Mutating a minibinder against a bacterial regulator

A tryptophan, the only one in the target sequence, sits on a helix of the binding site, which also holds leucines, valines and several charged residues. The target is a putative bacterial transcriptional regulator, and the binder has 89 residues in three helices.

Target: MSKLKPTNPDFLNGVPELLVLQLLARTPMHGYELVRSIARATDTQLEFGEGCIYPILHRLEREGLLAGETVQAGKRTRIVYRVTAAGLQRLAQSTSAWEAVVASVNRVLQGGGDADTAMA

Starting binder: SDKEQFLDQIRMLIRLARHAQRRARGHPENAEARRFLRELQVAERVLEKIYEAVRTGNLSFEEMNAYGEIMVPILRAMLDMLEKLRAMD

Backbone model:
């Protein structure tokens, strides 16, 4: 069993990594804001602490998918993360139209019970 | 293990799908919320089938990747639906 491809170009490494990229693509923010934004975006159903999120930020920055920018906020220095062009391309490759997802789901369920719930 | 981590991620998505369904049921007169509910019910069934296949199956790495590729758009759709459902408050 080989782990030589821990990063799948077509599939992001897990749910928290996808959340990081999705939310930062909408709004650049620092890591603390991102932790809170993930909880808000998922109605607190998925929460990930700083111990999970910061390693993801560092790895994605090292891979060129995020860029950190030092910003002066009064007397404090903060790092604001944003998704790079490469990160946006990765995110787009992981996204398909909702219609295609529904069609794929229907095929997987073949013989599923959605005949009575079929929509016009 | 990779299998256990994958199962954990599927459970996260199932939890999110069930929550989103409860939220959509809070807007029963909204046609878009009713459409979301139906789509979320389908998503939950797919995720449950993927979970069972991974839990019980002798899946190759390639087969697990194919399931992962399906899970990504499901997560994105659910996040979009939750955002819209929050706006219905």
């Amino acid at each position: 069993m080989s782990k030589l491809k821990p990063t799948n170009p077509d599939f992001l490494n897990g749910v928290p990594e996808l959340l990081v990229l999705q939310l930062l693509a909408r709004t650049p923010m620092h890591g603390y804001e991102l932790v809170r934004s993930i909880a808000r975006a998922t109605d607190t159903q998925l929460e990930f602490g700083e111990g999970c999120i910061y390693p993801i930020l560092h790895r994605l920055e090292r891979e060129g998918l995020l860029a950190g920018e030092t910003v002066q906020a009064g007397k404090r220095t903060r790092i604001v993360y944003r998704v790079t062009a490469a990160g946006l391309q990765r995110l787009a490759q992981s996204t398909s139209a909702w219609e295609a997802v529904v069609a794929s789901v229907n095929r997987v369920l073949q013989g599923g019970g959605d005949a009575d719930t079929a929509m016009a | 293990s990779d299998k256990e981590q994958f199962l954990d991620q599927i459970r996260m998505l199932i939890r999110l799908a069930r929550h989103a369904q409860r939220r959509a049921r809070g807007h029963p007169e909204n046609a878009e919320a009713r459409r979301f509910l139906r789509e979320l019910q389908v998503a939950e069934r797919v995720l449950e089938k993927i979970y069972e296949a991974v839990r019980t199956g002798n899946l190759s790495f390639e087969e697990m990747n194919a399931y992962g590729e399906i899970m990504v758009p499901i997560l994105r759709a659910m996040l979009d639906m939750l955002e819209k459902l929050r706006a219905m408050d």

All structures and changes in binding here are predictions, not measurements. Mutated residues belong to the binder, and their contact partners to the target. Each mutant is built on the running best and compared with it.

1. Problem: Glu83, on helix 3, forms a salt bridge with target Arg26. Would p.Glu83Arg be considered affinity-maturing? Solution: No, predicted affinity stays about flat, and the running best stands. The pose shifts and Arg83 lies near the like-charged Arg26, so the bridge seems dispensable.

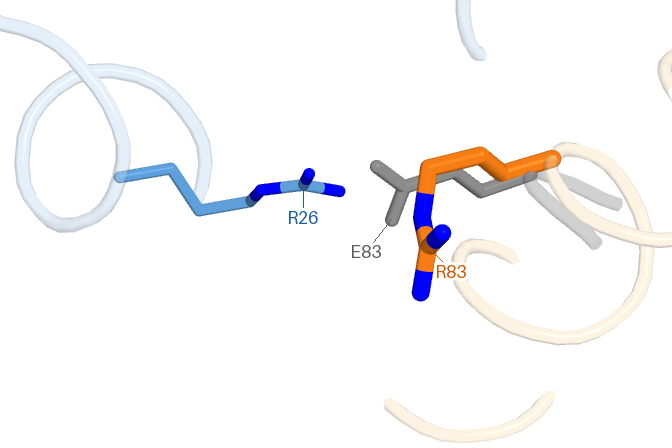
p.Glu83Arg beside target Arg26, with the old side chain gray, the new one orange and target residues blue. Here and below, any dashes link polar atoms that lie close in one sampled model; a bond that most other predictions lack is treated as absent in the text.

2. Problem: On helix 3, Phe61 rests against target Lys5 and Leu79 against Leu19. Imagine a binder differing only by p.Phe61Tyr and p.Leu79Gly. How would its affinity compare? Solution: Predicted affinity is lower, and the mutant is dropped. No reliable pose emerges. Glycine may cost both packing and helix stability, though neither mutation is isolated.

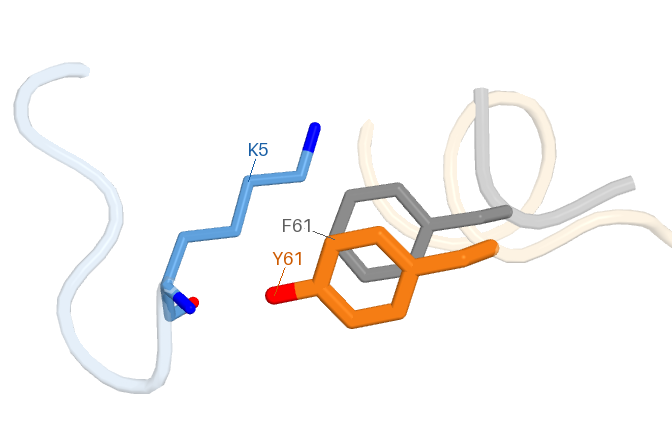
p.Phe61Tyr near target Lys5, laid onto the earlier pose.

3. Problem: Asp2, on helix 1, grazes target Lys3. On helix 3, Arg76 hydrogen-bonds to Gln22 and Thr95 and touches Leu91, while Ala77 meets Trp98. How do p.Asp2Tyr, p.Arg76Gly and p.Ala77Val change affinity? Solution: They probably leave it unchanged and are not kept. Tyr2 reaches Leu12, Gly76 only brushes Gln22, and Val77 stays on Trp98. Gains and losses may cancel.

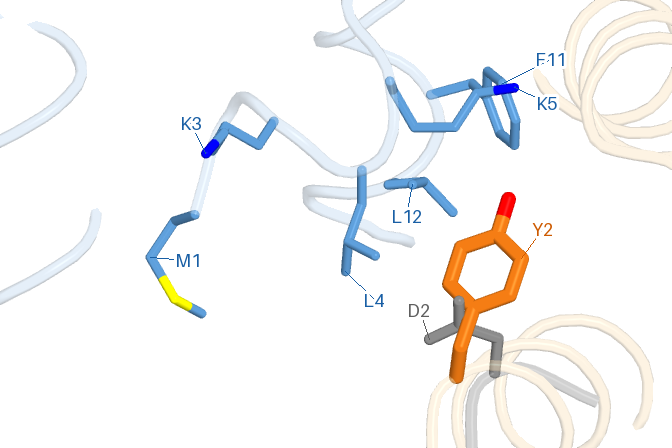
p.Asp2Tyr among target Lys3, Phe11 and Leu12.

4. Problem: Gln9, on helix 1, touches target Gly14 and Val15 and hydrogen-bonds to the latter's backbone. Leu79 contacts Leu19, and Glu83 pairs with Arg26. Label p.Gln9Glu with p.Leu79Ser and p.Glu83Lys: beneficial, detrimental or neutral? Solution: Strongly detrimental in the prediction, and discarded. The complex cannot be placed confidently. Since position 83 tolerated a positive charge, suspicion falls on charge or polarity near the target's nonpolar Val15 and Leu19.

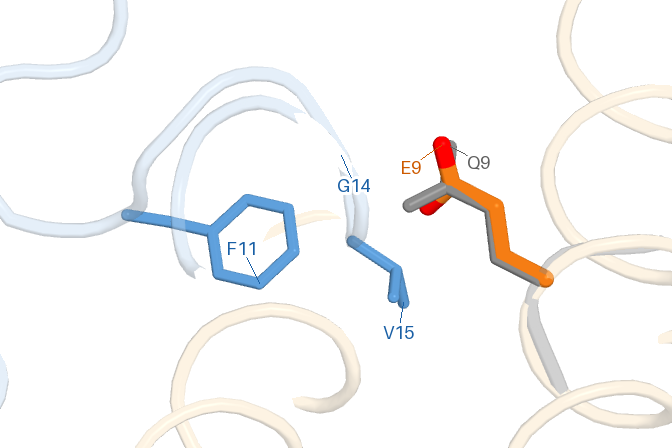
p.Gln9Glu near target Phe11, Gly14 and Val15, laid onto the earlier pose.

5. Problem: Gln9 bonds to target Val15, Leu16 on helix 1 lies against Thr42 and Gln45, and Glu39 on helix 2 touches and hydrogen-bonds to Trp98. Would p.Gln9Asn, p.Leu16Ala and p.Glu39Pro mature affinity? Solution: No, they erode predicted affinity and are set aside. In a shifted pose, Asn9 skims Leu12 and Phe48, Ala16 retains only Gln45, and Pro39 touches Trp98. Shorter side chains and a proline within a helix could each contribute.

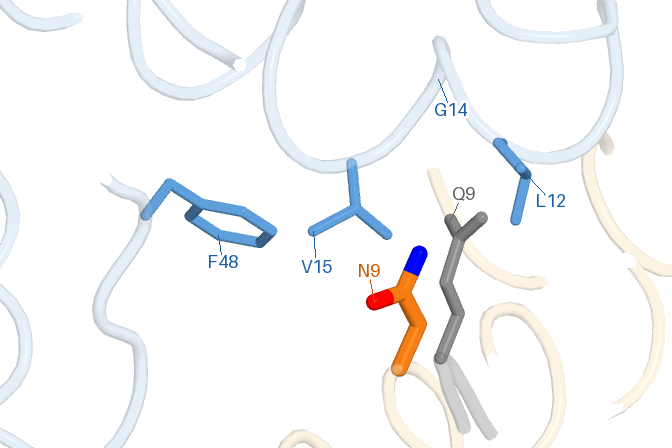
p.Gln9Asn with target Leu12, Gly14, Val15 and Phe48.

6. Problem: Leu75, on helix 3, nestles against target Val15 and Leu18. How would a binder differing only by p.Leu75Met compare? Solution: Lower affinity is predicted, so leucine stays. The pose becomes uncertain. Methionine is also hydrophobic, which suggests that leucine's branched shape matters here.

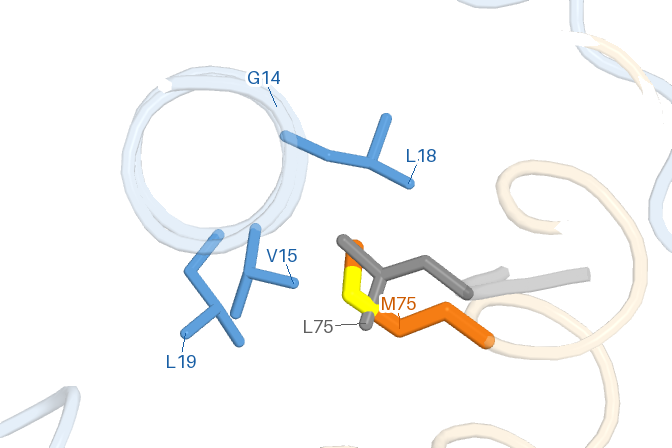
p.Leu75Met beside target Val15, Leu18 and Leu19.

7. Problem: His19, on helix 1, hydrogen-bonds to target Asp43 and touches Gln45, and Leu75 contacts Val15 and Leu18. How do p.His19Lys and p.Leu75Val change affinity? Solution: They probably lower it sharply and are rejected. No dependable pose is found. Valine may be too short, and lysine may not reproduce histidine's fit.

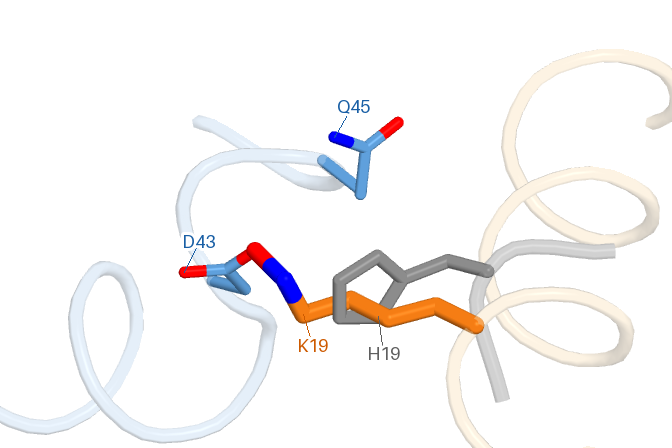
p.His19Lys beside target Asp43 and Gln45.

8. Problem: Leu16 sits against target Thr42 and Gln45. Is p.Leu16Arg beneficial, detrimental or neutral? Solution: It is predicted to be strongly detrimental, so leucine remains. The model settles on no clear pose. A long, charged side chain presumably fits poorly so near the target's Leu19 and Leu46.

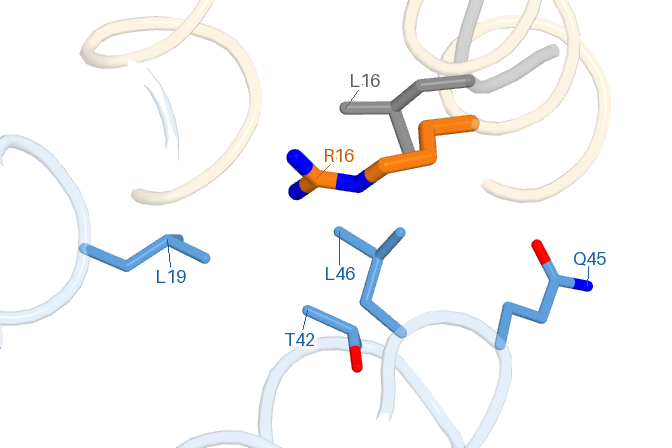
p.Leu16Arg among target Leu19, Thr42, Gln45 and Leu46.

9. Problem: Glu39 touches and hydrogen-bonds to target Trp98. Would p.Glu39Gln be affinity-maturing? Solution: Yes, predicted affinity rises greatly, and this becomes the running best. Gln39 leans on Trp98 without the hydrogen bond. Binder Asp2 gains Phe11 and Leu12, binder Leu13 gains Leu46, and Gln9 leaves Val15. A neutral amide may suit the aromatic surface better, though the contacts do not establish this.

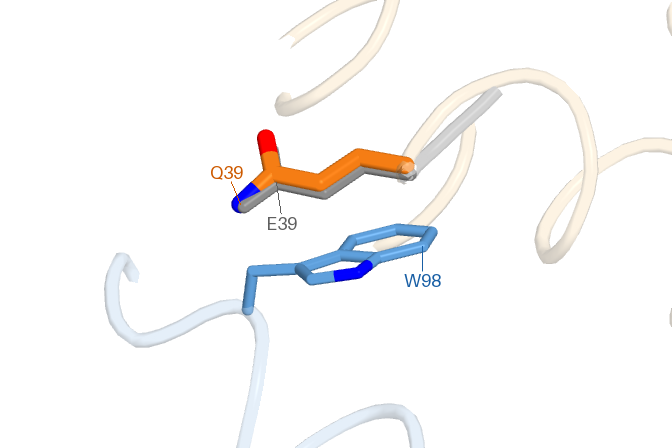
p.Glu39Gln at target Trp98, with the old binder laid onto the new pose.

10. Problem: On helix 1, Phe6 covers target Phe11 and Leu12, Arg15 hydrogen-bonds to the Gln45 backbone, and His19 to Asp43. How would a version carrying p.Phe6Leu, p.Arg15Lys and p.His19Ala compare? Solution: Its predicted affinity is much lower, and it is dropped. Leu6 keeps only Phe11, while Lys15 and Ala19 merely touch Gln45. Lost hydrogen bonds and thinner packing probably share the blame.

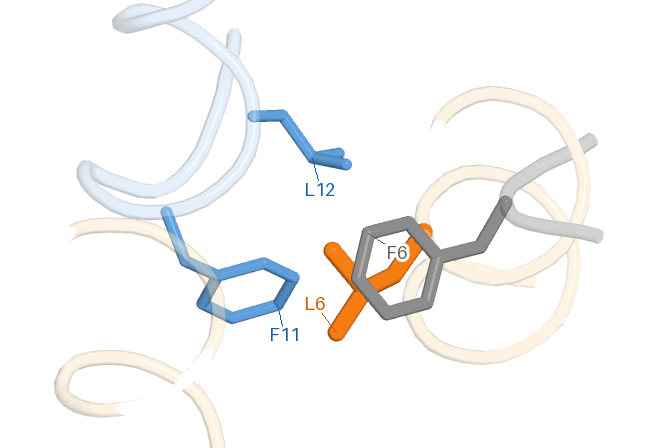
p.Phe6Leu beside target Phe11 and Leu12.

11. Problem: Asp2 contacts target Phe11 and Leu12, Gln39 contacts Trp98, and Leu82 on helix 3 contacts Thr42. How do p.Asp2Glu, p.Gln39Glu and p.Leu82Tyr change affinity? Solution: Probably very little, so the running best stands. Glu2 adds Pro9, Glu39 barely reaches Trp98, and Tyr82 adds a hydrogen bond to Asp43. Binder Pro73 and Ile74 now meet Trp98. These gains may offset the restored charge, or glutamine's advantage may depend on context.

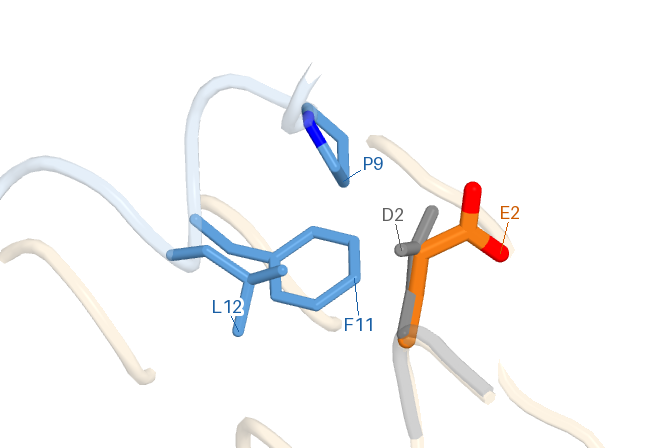
p.Asp2Glu near target Pro9, Phe11 and Leu12, with the old binder laid onto the new pose.

12. Problem: Met12, on helix 1, lies on target Leu46 and Phe48, and Leu75 now touches Val15, Leu18, Leu19 and Leu46. Which label fits p.Met12Ala with p.Leu75Lys: beneficial, detrimental or neutral? Solution: Strongly detrimental, by prediction, and not kept. No trustworthy pose results. Alanine likely leaves a gap, while lysine would bury a charge.

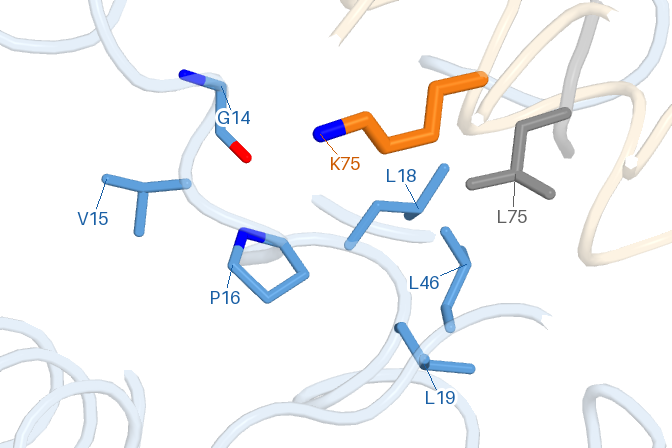
p.Leu75Lys among target Val15, Leu18, Leu19 and Leu46.

13. Problem: Asp2 touches target Phe11 and Leu12, and Val42 on helix 2 touches Trp98. Arg76 contacts Leu18 and hydrogen-bonds to Ser94 and the Leu91 backbone. Would p.Asp2Tyr, p.Val42Ala and p.Arg76Ala mature affinity? Solution: Yes, in the prediction, giving a new running best. Tyr2 adds Pro9, Ala42 has no stable partner, and Ala76 fits against Leu18 and Thr95. Added nonpolar contact may help, but Tyr2 also appeared in the neutral mutant 3, and no mutation earns sole credit.

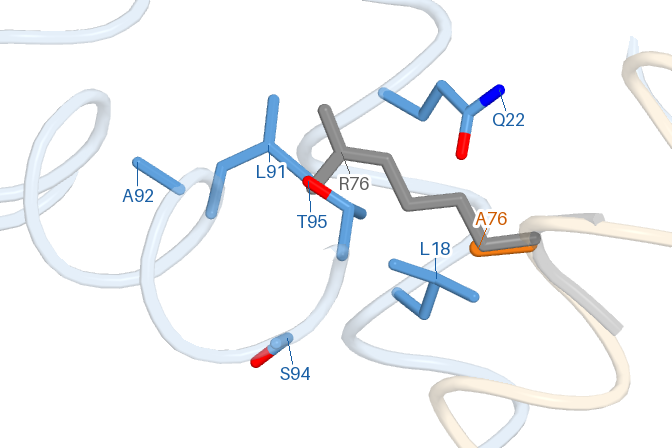
p.Arg76Ala among target Leu18, Leu91, Ser94 and Thr95.

14. Problem: Lys49, on helix 2, rests on target Leu109, while Asp80, on helix 3, now lacks a steady partner. How would a binder with p.Lys49Arg and p.Asp80Arg compare? Solution: Higher affinity is predicted, and it becomes the running best. Arg49 only grazes Leu109, but Arg80 hydrogen-bonds to the Ser96 backbone. Binder Val46, Tyr67 and Ile70 gain Met119, Val108 and Ser104, respectively. Arginine's reach at 80 is a plausible, unisolated cause.

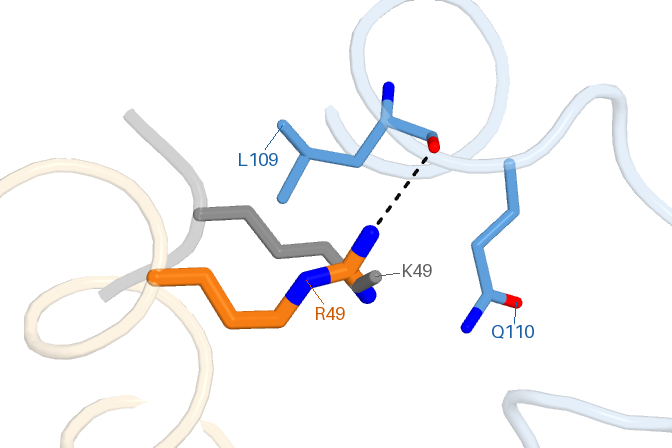
p.Lys49Arg near target Leu109 and Gln110.

15. Problem: Phe6 contacts target Phe11 and Leu12, Arg49 brushes Leu109, and Leu75 fills the patch around Val15 and Leu18. How do p.Phe6Val, p.Arg49Met and p.Leu75Gln change affinity? Solution: They probably lower it greatly and are discarded. The pose is unresolved. A polar amide in that patch is a likely cause, perhaps alongside the lost aromatic ring.

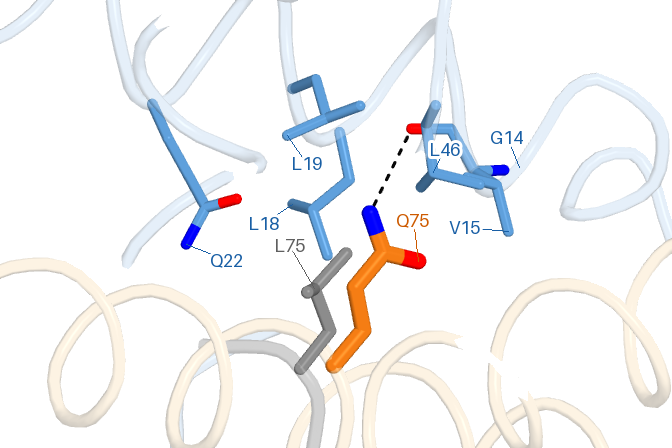
p.Leu75Gln among target Val15, Leu18, Leu19 and Leu46.

16. Problem: Val46, on helix 2, touches target Val105 and Met119. Arg86, on helix 3, pairs with Asp43 and hydrogen-bonds to the Ala41 backbone. Is p.Val46Trp with p.Arg86Asp beneficial, detrimental or neutral? Solution: Neutral in the prediction, so neither is kept. Trp46 spreads across Trp98, Val102, Val105, Leu109 and Asp116, whereas Asp86 loses contact. Broader packing may balance the lost bonds.

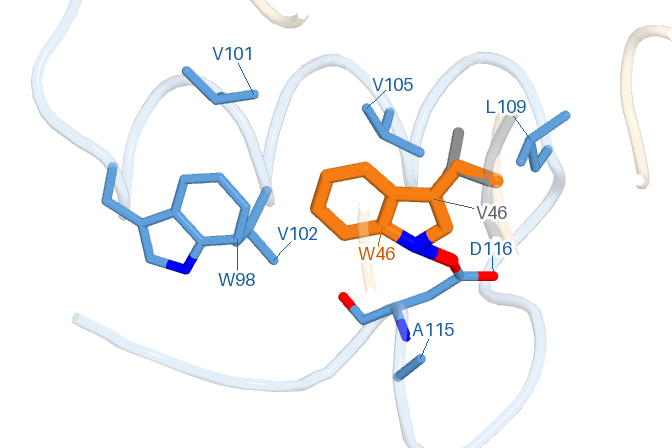
p.Val46Trp among target Trp98, Val102, Val105 and Leu109.

The best design overall is mutant 14, carrying p.Asp2Tyr, p.Glu39Gln, p.Val42Ala, p.Lys49Arg, p.Arg76Ala and p.Asp80Arg. Its interface is confidently modelled, and its predicted binding is far better than that of the start.

Final binder: SYKEQFLDQIRMLIRLARHAQRRARGHPENAEARRFLRQLQAAERVLERIYEAVRTGNLSFEEMNAYGEIMVPILAAMLRMLEKLRAMD

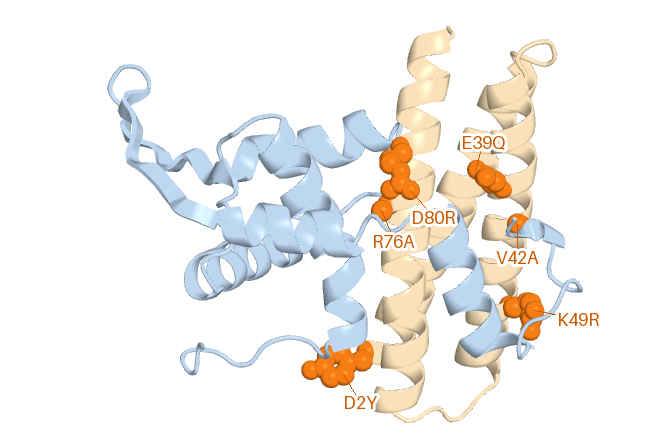
The final complex, with the target pale blue, the binder pale orange and side chains differing from the start as orange spheres.

The predictions favor a closely fitted hydrophobic center, with binder Leu75 against target Val15, Leu18, Leu19 and Leu46, and binder Leu16 against Gln45 and Leu46. Combined mutants also support keeping binder Met12 and Leu79 there, and Phe6 over target Phe11. Beside target Trp98, they lean toward a neutral glutamine at binder position 39.

At the rim, they favor retaining binder Arg15 and His19 for hydrogen bonds to target Gln45 and Asp43. Binder Tyr2, Ala42, Arg49, Ala76 and Arg80 are supported only in combination, and the salt bridge from Glu83 appears optional. They disfavor shrinking the central side chains, putting charged or polar groups among the target's leucines, and even exchanging Leu75 for methionine.